The starting design was a 92-residue minibinder modelled against TsaE, a bacterial tRNA threonylcarbamoyladenosine biosynthesis protein. Its second helix lay across target helices and loops, while its third reached the end of the target chain.

Target sequence: MEIECNSVEETQKFAFEFSKNIEMGSIISLNGDLGAGKTTFAQGFARGMGIKQHVGSPTFKLVSEYHGENMKLFHVDCYRLSGINDFLNMGGENLLLSESGVCLFEWASIIEGVLPINTIIIDFIRFKDNSNKRLIKISGTD

Starting design: SKKEELEKAKKKAKGFKEEAKKSKDDLFRILYVQAMLIHKLATKAPKPGKREKERLKKGRKDFKKLKKKSNLTEGQRKLIEIILEIIEVALQ

All structures and binding effects described here were predicted by computation, and none is an experimental finding. Each step made one or two replacements in the binder and compared the variant with the reference, the best design up to that point.

In silico, the first step, L37E, sharply lowered affinity. On helix 2, the leucine had nestled against target L96, L97 and P116, whereas the glutamate variant could not be placed reliably on the target. Burying a charge in such a hydrophobic patch is costly, which probably explained the loss. The starting design remained the reference.

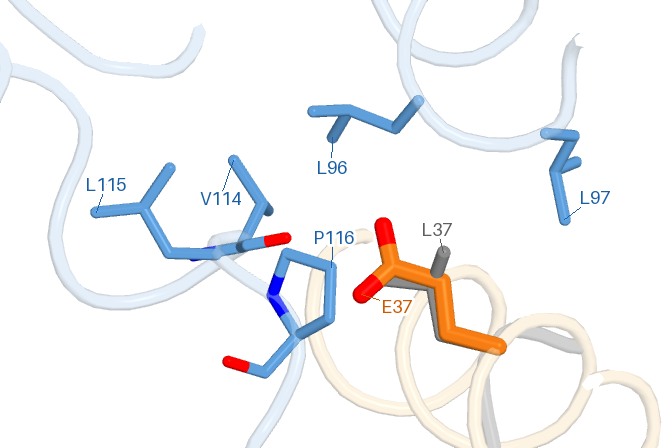
L37E laid onto the earlier pose, with the old side chain gray, the new one orange and target L96, L97, V114, L115 and P116 blue. The close-ups each come from a single predicted structure, whose polar contacts are dashed; the description keeps to bonds found in a majority of the models.

The next variant carried K40Y and R51W, and its predicted binding was far weaker. K40, on helix 2, had hydrogen-bonded to the backbone of target G25, L96 and S98 and formed a salt bridge with target E99. R51, on helix 3, had met target T141 and D142. No dependable pose emerged with the aromatic pair, and both were dropped. Losing the lysine's polar network was a plausible cause, but the two effects could not be separated.

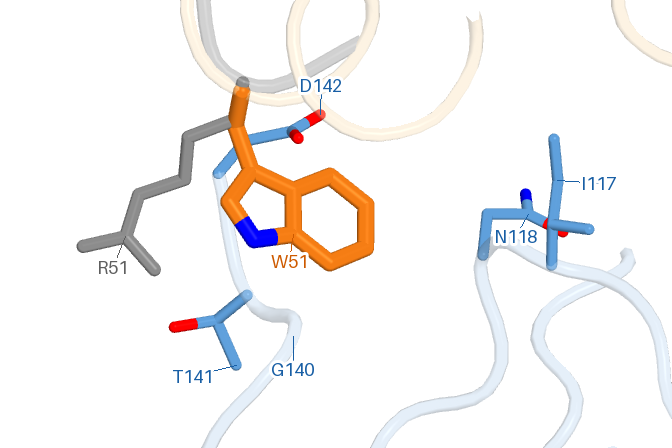
R51W laid onto the earlier pose, near target I117, N118 and G140 to D142.

Carrying M36L, the binder improved in modelled binding. Both side chains rested against target L97 from helix 2, so the contacts alone did not explain the gain. Leucine is less flexible than methionine and may have given up less freedom on binding. This variant became the reference.

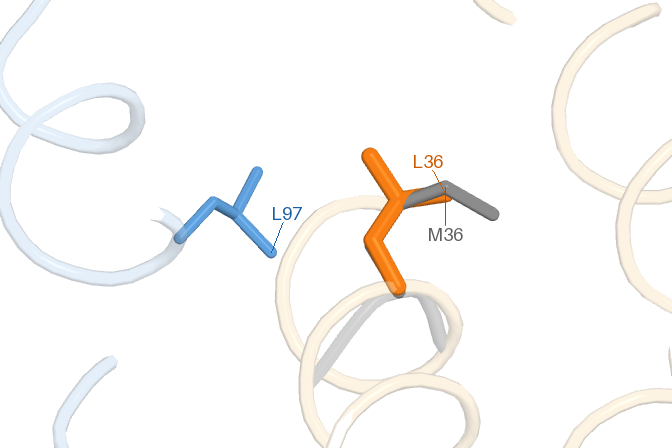
M36L beside target L97.

The prediction for Q34M came down to two words: much worse. The glutamine on helix 2 had hydrogen-bonded to the backbone of target G113 and L115. Methionine only grazed target G113 and V114, and binder K40 lost its bond to target G25. Exposed backbone needs polar partners, and a hydrophobic chain of similar length apparently could not stand in for the amide. Q34 stayed.

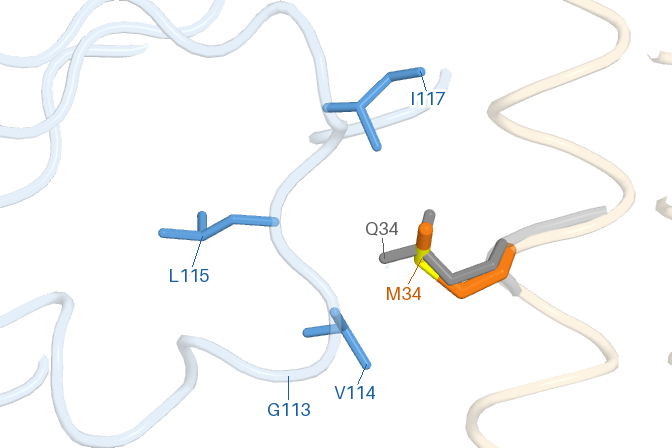
Q34M with target G113, V114, L115 and I117.

Swapping in D26Q and V33T, both on helix 2, left a weaker predicted binder. Position 26 traded its hydrogen bond to target N85 for packing against target I84 and N85. Threonine kept the valine's contact with target V114 but not with E93, and binder K44 lost a bond to the backbone of target M24. A hydroxyl may have suited position 33 less than a methyl did, though either replacement could have been responsible. Neither was kept.

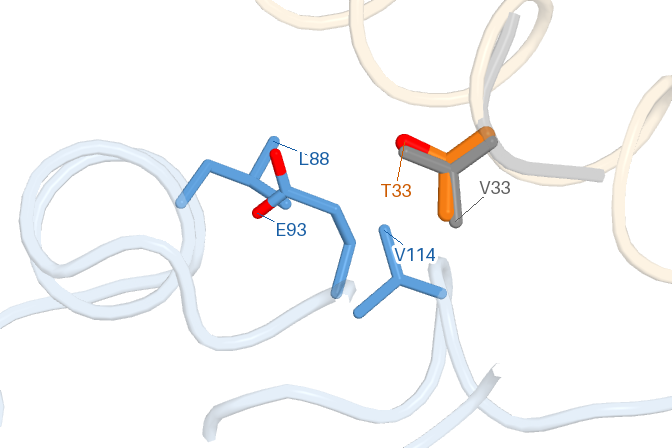
V33T with target L88, E93 and V114.

With R29L and L37G made together on helix 2, binding was expected to be poorer. Leucine at 29 lay against target I84, N85 and L88 but could not reproduce the arginine's hydrogen bonds to target N85 and N89. Glycine at 37, lacking a side chain, barely reached target L97. Neighbouring contacts shifted too, with binder D26 losing its bond to target N85 and the backbone of binder S23 gaining one. Lost polar bonds and lost packing may both have mattered, and the pair was set aside.

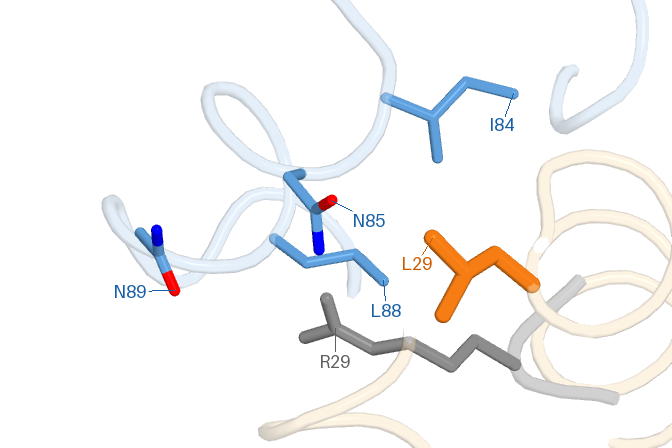
R29L with target I84, N85, L88 and N89.

In the computation, L56A lowered affinity greatly. This helix 3 leucine had only brushed target I117, and alanine made no lasting contact. However, binder L41 also came away from target I117, and binder K40 lost its bond to target G25. L56, which was retained, may therefore have braced helix 2, since a residue can support an interface by positioning its neighbours.

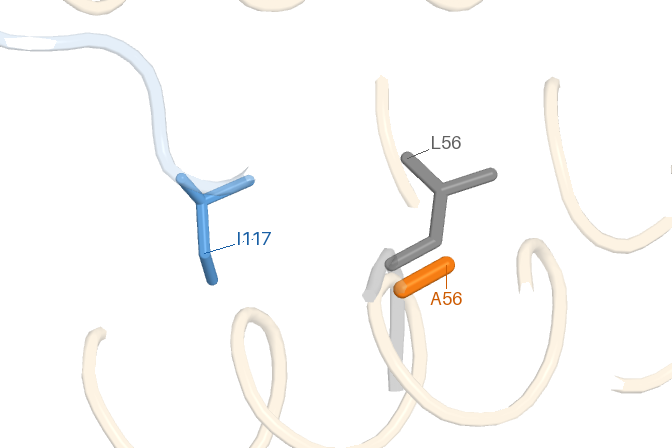
L56A near target I117.

The following step assessed L41N, whose computed binding was far weaker than that of the reference. Late in helix 2, the leucine had covered target I117 and N118, and with asparagine the binder found no trustworthy pose. A polar amide was presumably a poor cover for the target's isoleucine despite its similar size. The reference kept L41.

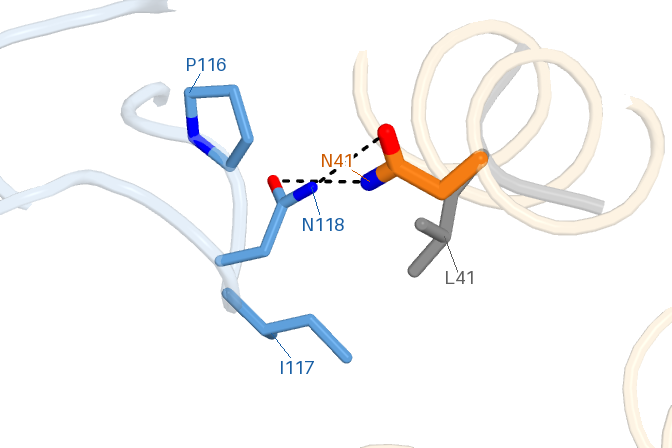
L41N with target P116, I117 and N118.

With D26E, the binder was predicted to bind better. Near the start of helix 2, aspartate had hydrogen-bonded to target N85, whereas glutamate leaned on target I84. Its extra methylene may have reached that hydrophobic surface while preserving the negative charge. Binder K44 again lost its bond to target M24, suggesting that this bond was dispensable. D26E joined M36L in the reference.

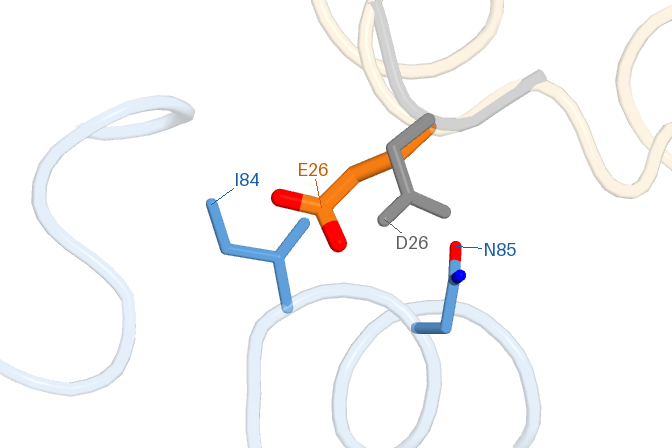
D26E beside target I84 and N85.

In a word, the forecast for E26K with R51Y was worse. Lysine still touched target I84 but reversed the charge at 26. Tyrosine gave up the salt bridge that R51 made to target D142 in this reference, settling against target N118 and G140 with a backbone hydrogen bond to D142. Binder R55 meanwhile moved its hydrogen bond from the backbone of target G140 to that of I117. Either change of charge could have hurt, and neither replacement was carried forward.

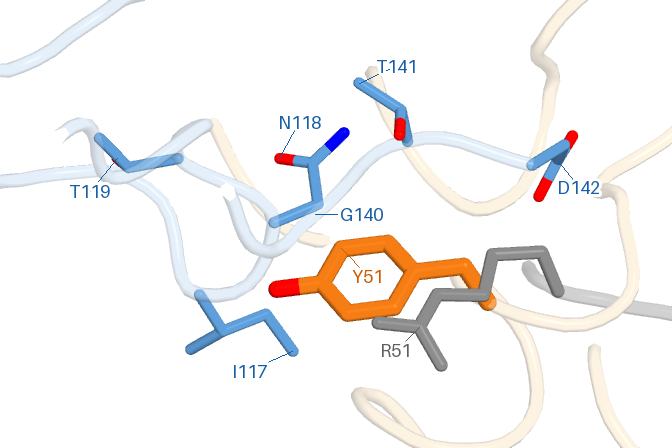
R51Y with target I117 to T119 and G140 to D142.

Introducing E52D and G59A produced a stronger binder in the model. Neither helix 3 position had held a steady contact in the reference. Afterwards, D52 lightly touched target N118 and A59 just reached target I117, too little to explain the result clearly. Alanine may have steadied the helix, or the shorter acid may have sat more comfortably near the target's acidic end. Both entered the reference, their separate contributions unknown.

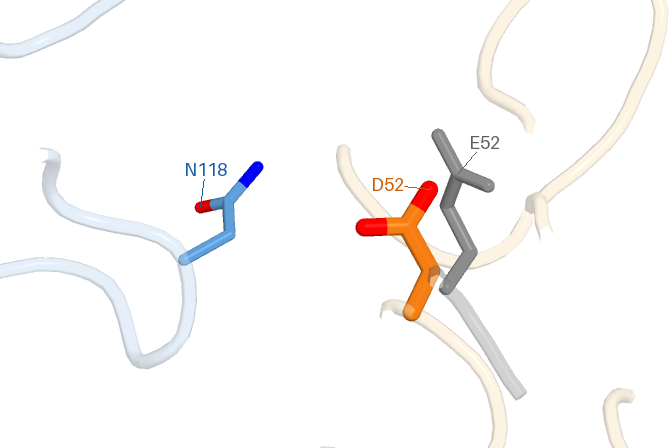
E52D near target N118.

When R51M was made, predicted binding was comparable. The arginine now simply lay against target D142, and methionine spread along target G140, T141 and D142. Positive charge thus seemed unnecessary here, yet the broader contact brought no gain, and the reference stood.

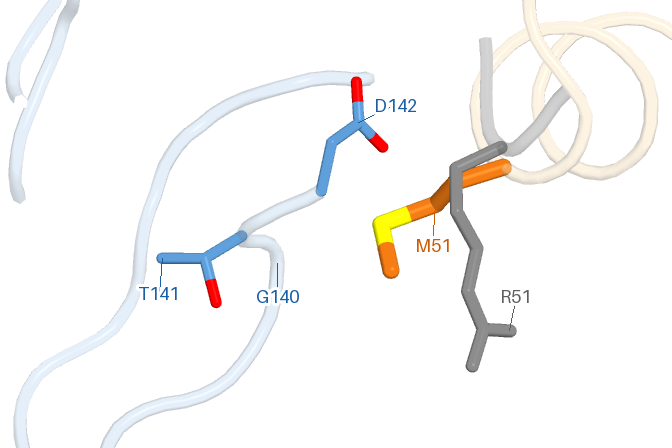
R51M with target G140, T141 and D142.

In silico, K24E with R51K left affinity essentially unaltered. Binder K24, in the loop before helix 2, had skimmed target N85, and glutamate there had no stable partner. Lysine at 51 preserved both the charge and the contact with target D142. A peripheral change plus a conservative one plausibly disturbed little, and neither was adopted.

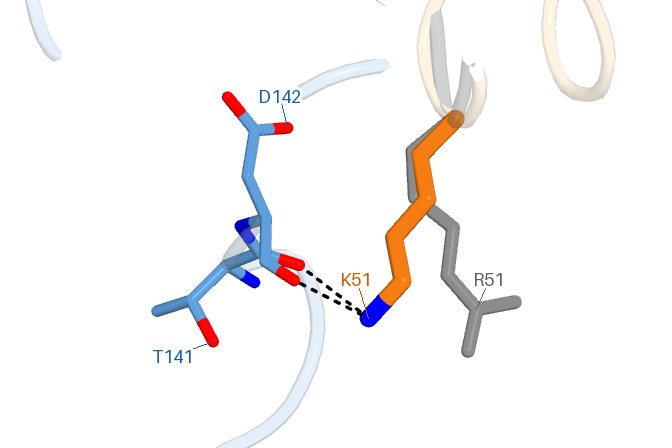
R51K beside target T141 and D142.

For the V33M variant, modelled binding was on par with the reference. Methionine kept the valine's contacts with target L88, E93 and V114 and extended to target L96 and L97, while binder K40 lost its packing against L97. The larger side chain may have merely redistributed contact along helix 2, and valine remained.

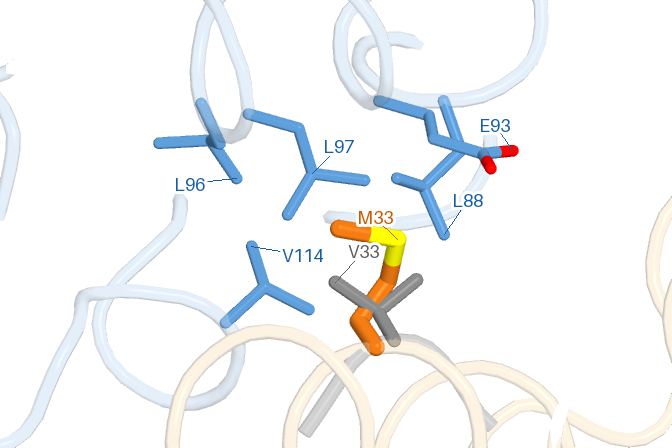
V33M among target L88, E93, L96, L97 and V114.

Carrying R55L, the binder was about unchanged in predicted binding. Leucine on helix 3 maintained the packing against target I117 and N118 but lost the hydrogen bond to the backbone of target G140, which binder R51 now touched. Packing may have been the arginine's main contribution, or R51 may have compensated. The reference kept R55.

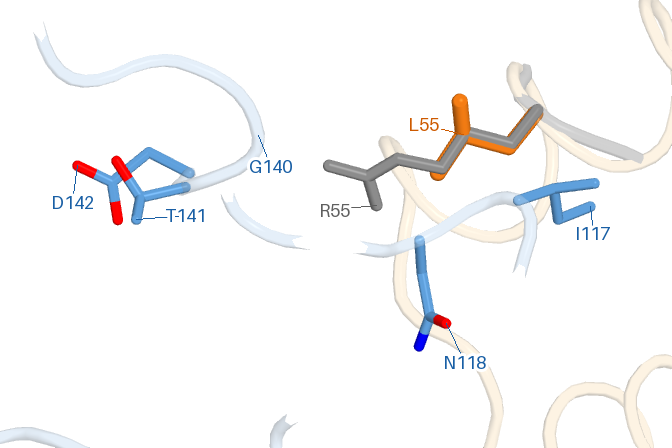
R55L with target I117, N118 and G140 to D142.

The computed verdict on A45S was neutral. In the loop after helix 2, neither alanine nor serine made persistent contact with the target, so the added hydroxyl probably had nothing there to engage. It was not carried forward.

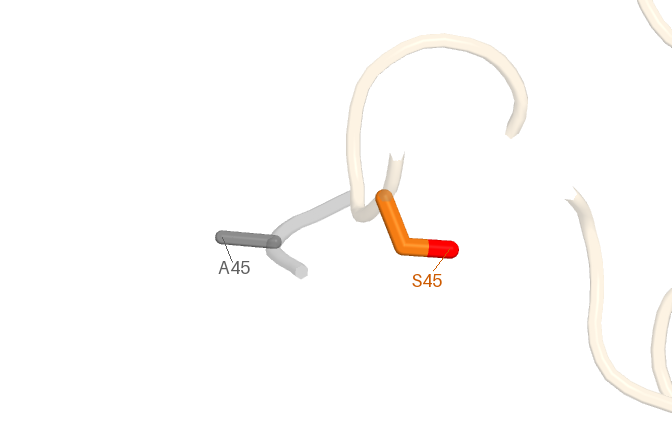
A45S, with no target residue close enough to be drawn.

The best design overall combined D26E, M36L, E52D and G59A. It was predicted to bind far better than the starting design, with a confidently modelled interface.

Final design: SKKEELEKAKKKAKGFKEEAKKSKDELFRILYVQALLIHKLATKAPKPGKRDKERLKKARKDFKKLKKKSNLTEGQRKLIEIILEIIEVALQ

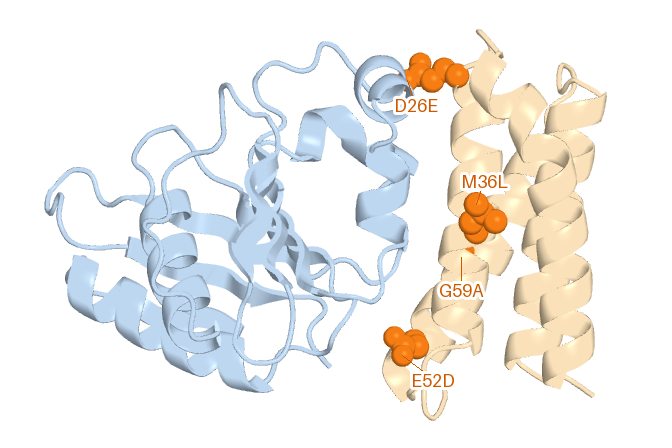
The final complex, with the target pale blue, the binder pale orange and the side chains from D26E, M36L, E52D and G59A as orange spheres.

Against this target, the predictions favored a helix 2 that combined hydrophobic packing with well-placed hydrogen bonds. Binder I30, V33, L36, L37 and L41 covered the surface formed by target I84, L88, L96, L97, V114, P116 and I117. Binder Q34 and K40 offered polar groups to the target backbone, and R29 engaged target N85 and N89, although only Q34 among these three was tested alone. The predictions also preferred glutamate over aspartate at binder position 26, leucine over methionine at 36, a supporting leucine at 56, and D52 together with A59. They tolerated methionine at 33 or 51, serine at 45 and leucine at 55. They most clearly disfavored a negative charge at 37, a polar amide at 41, loss of the amide at 34 and a small side chain at 56.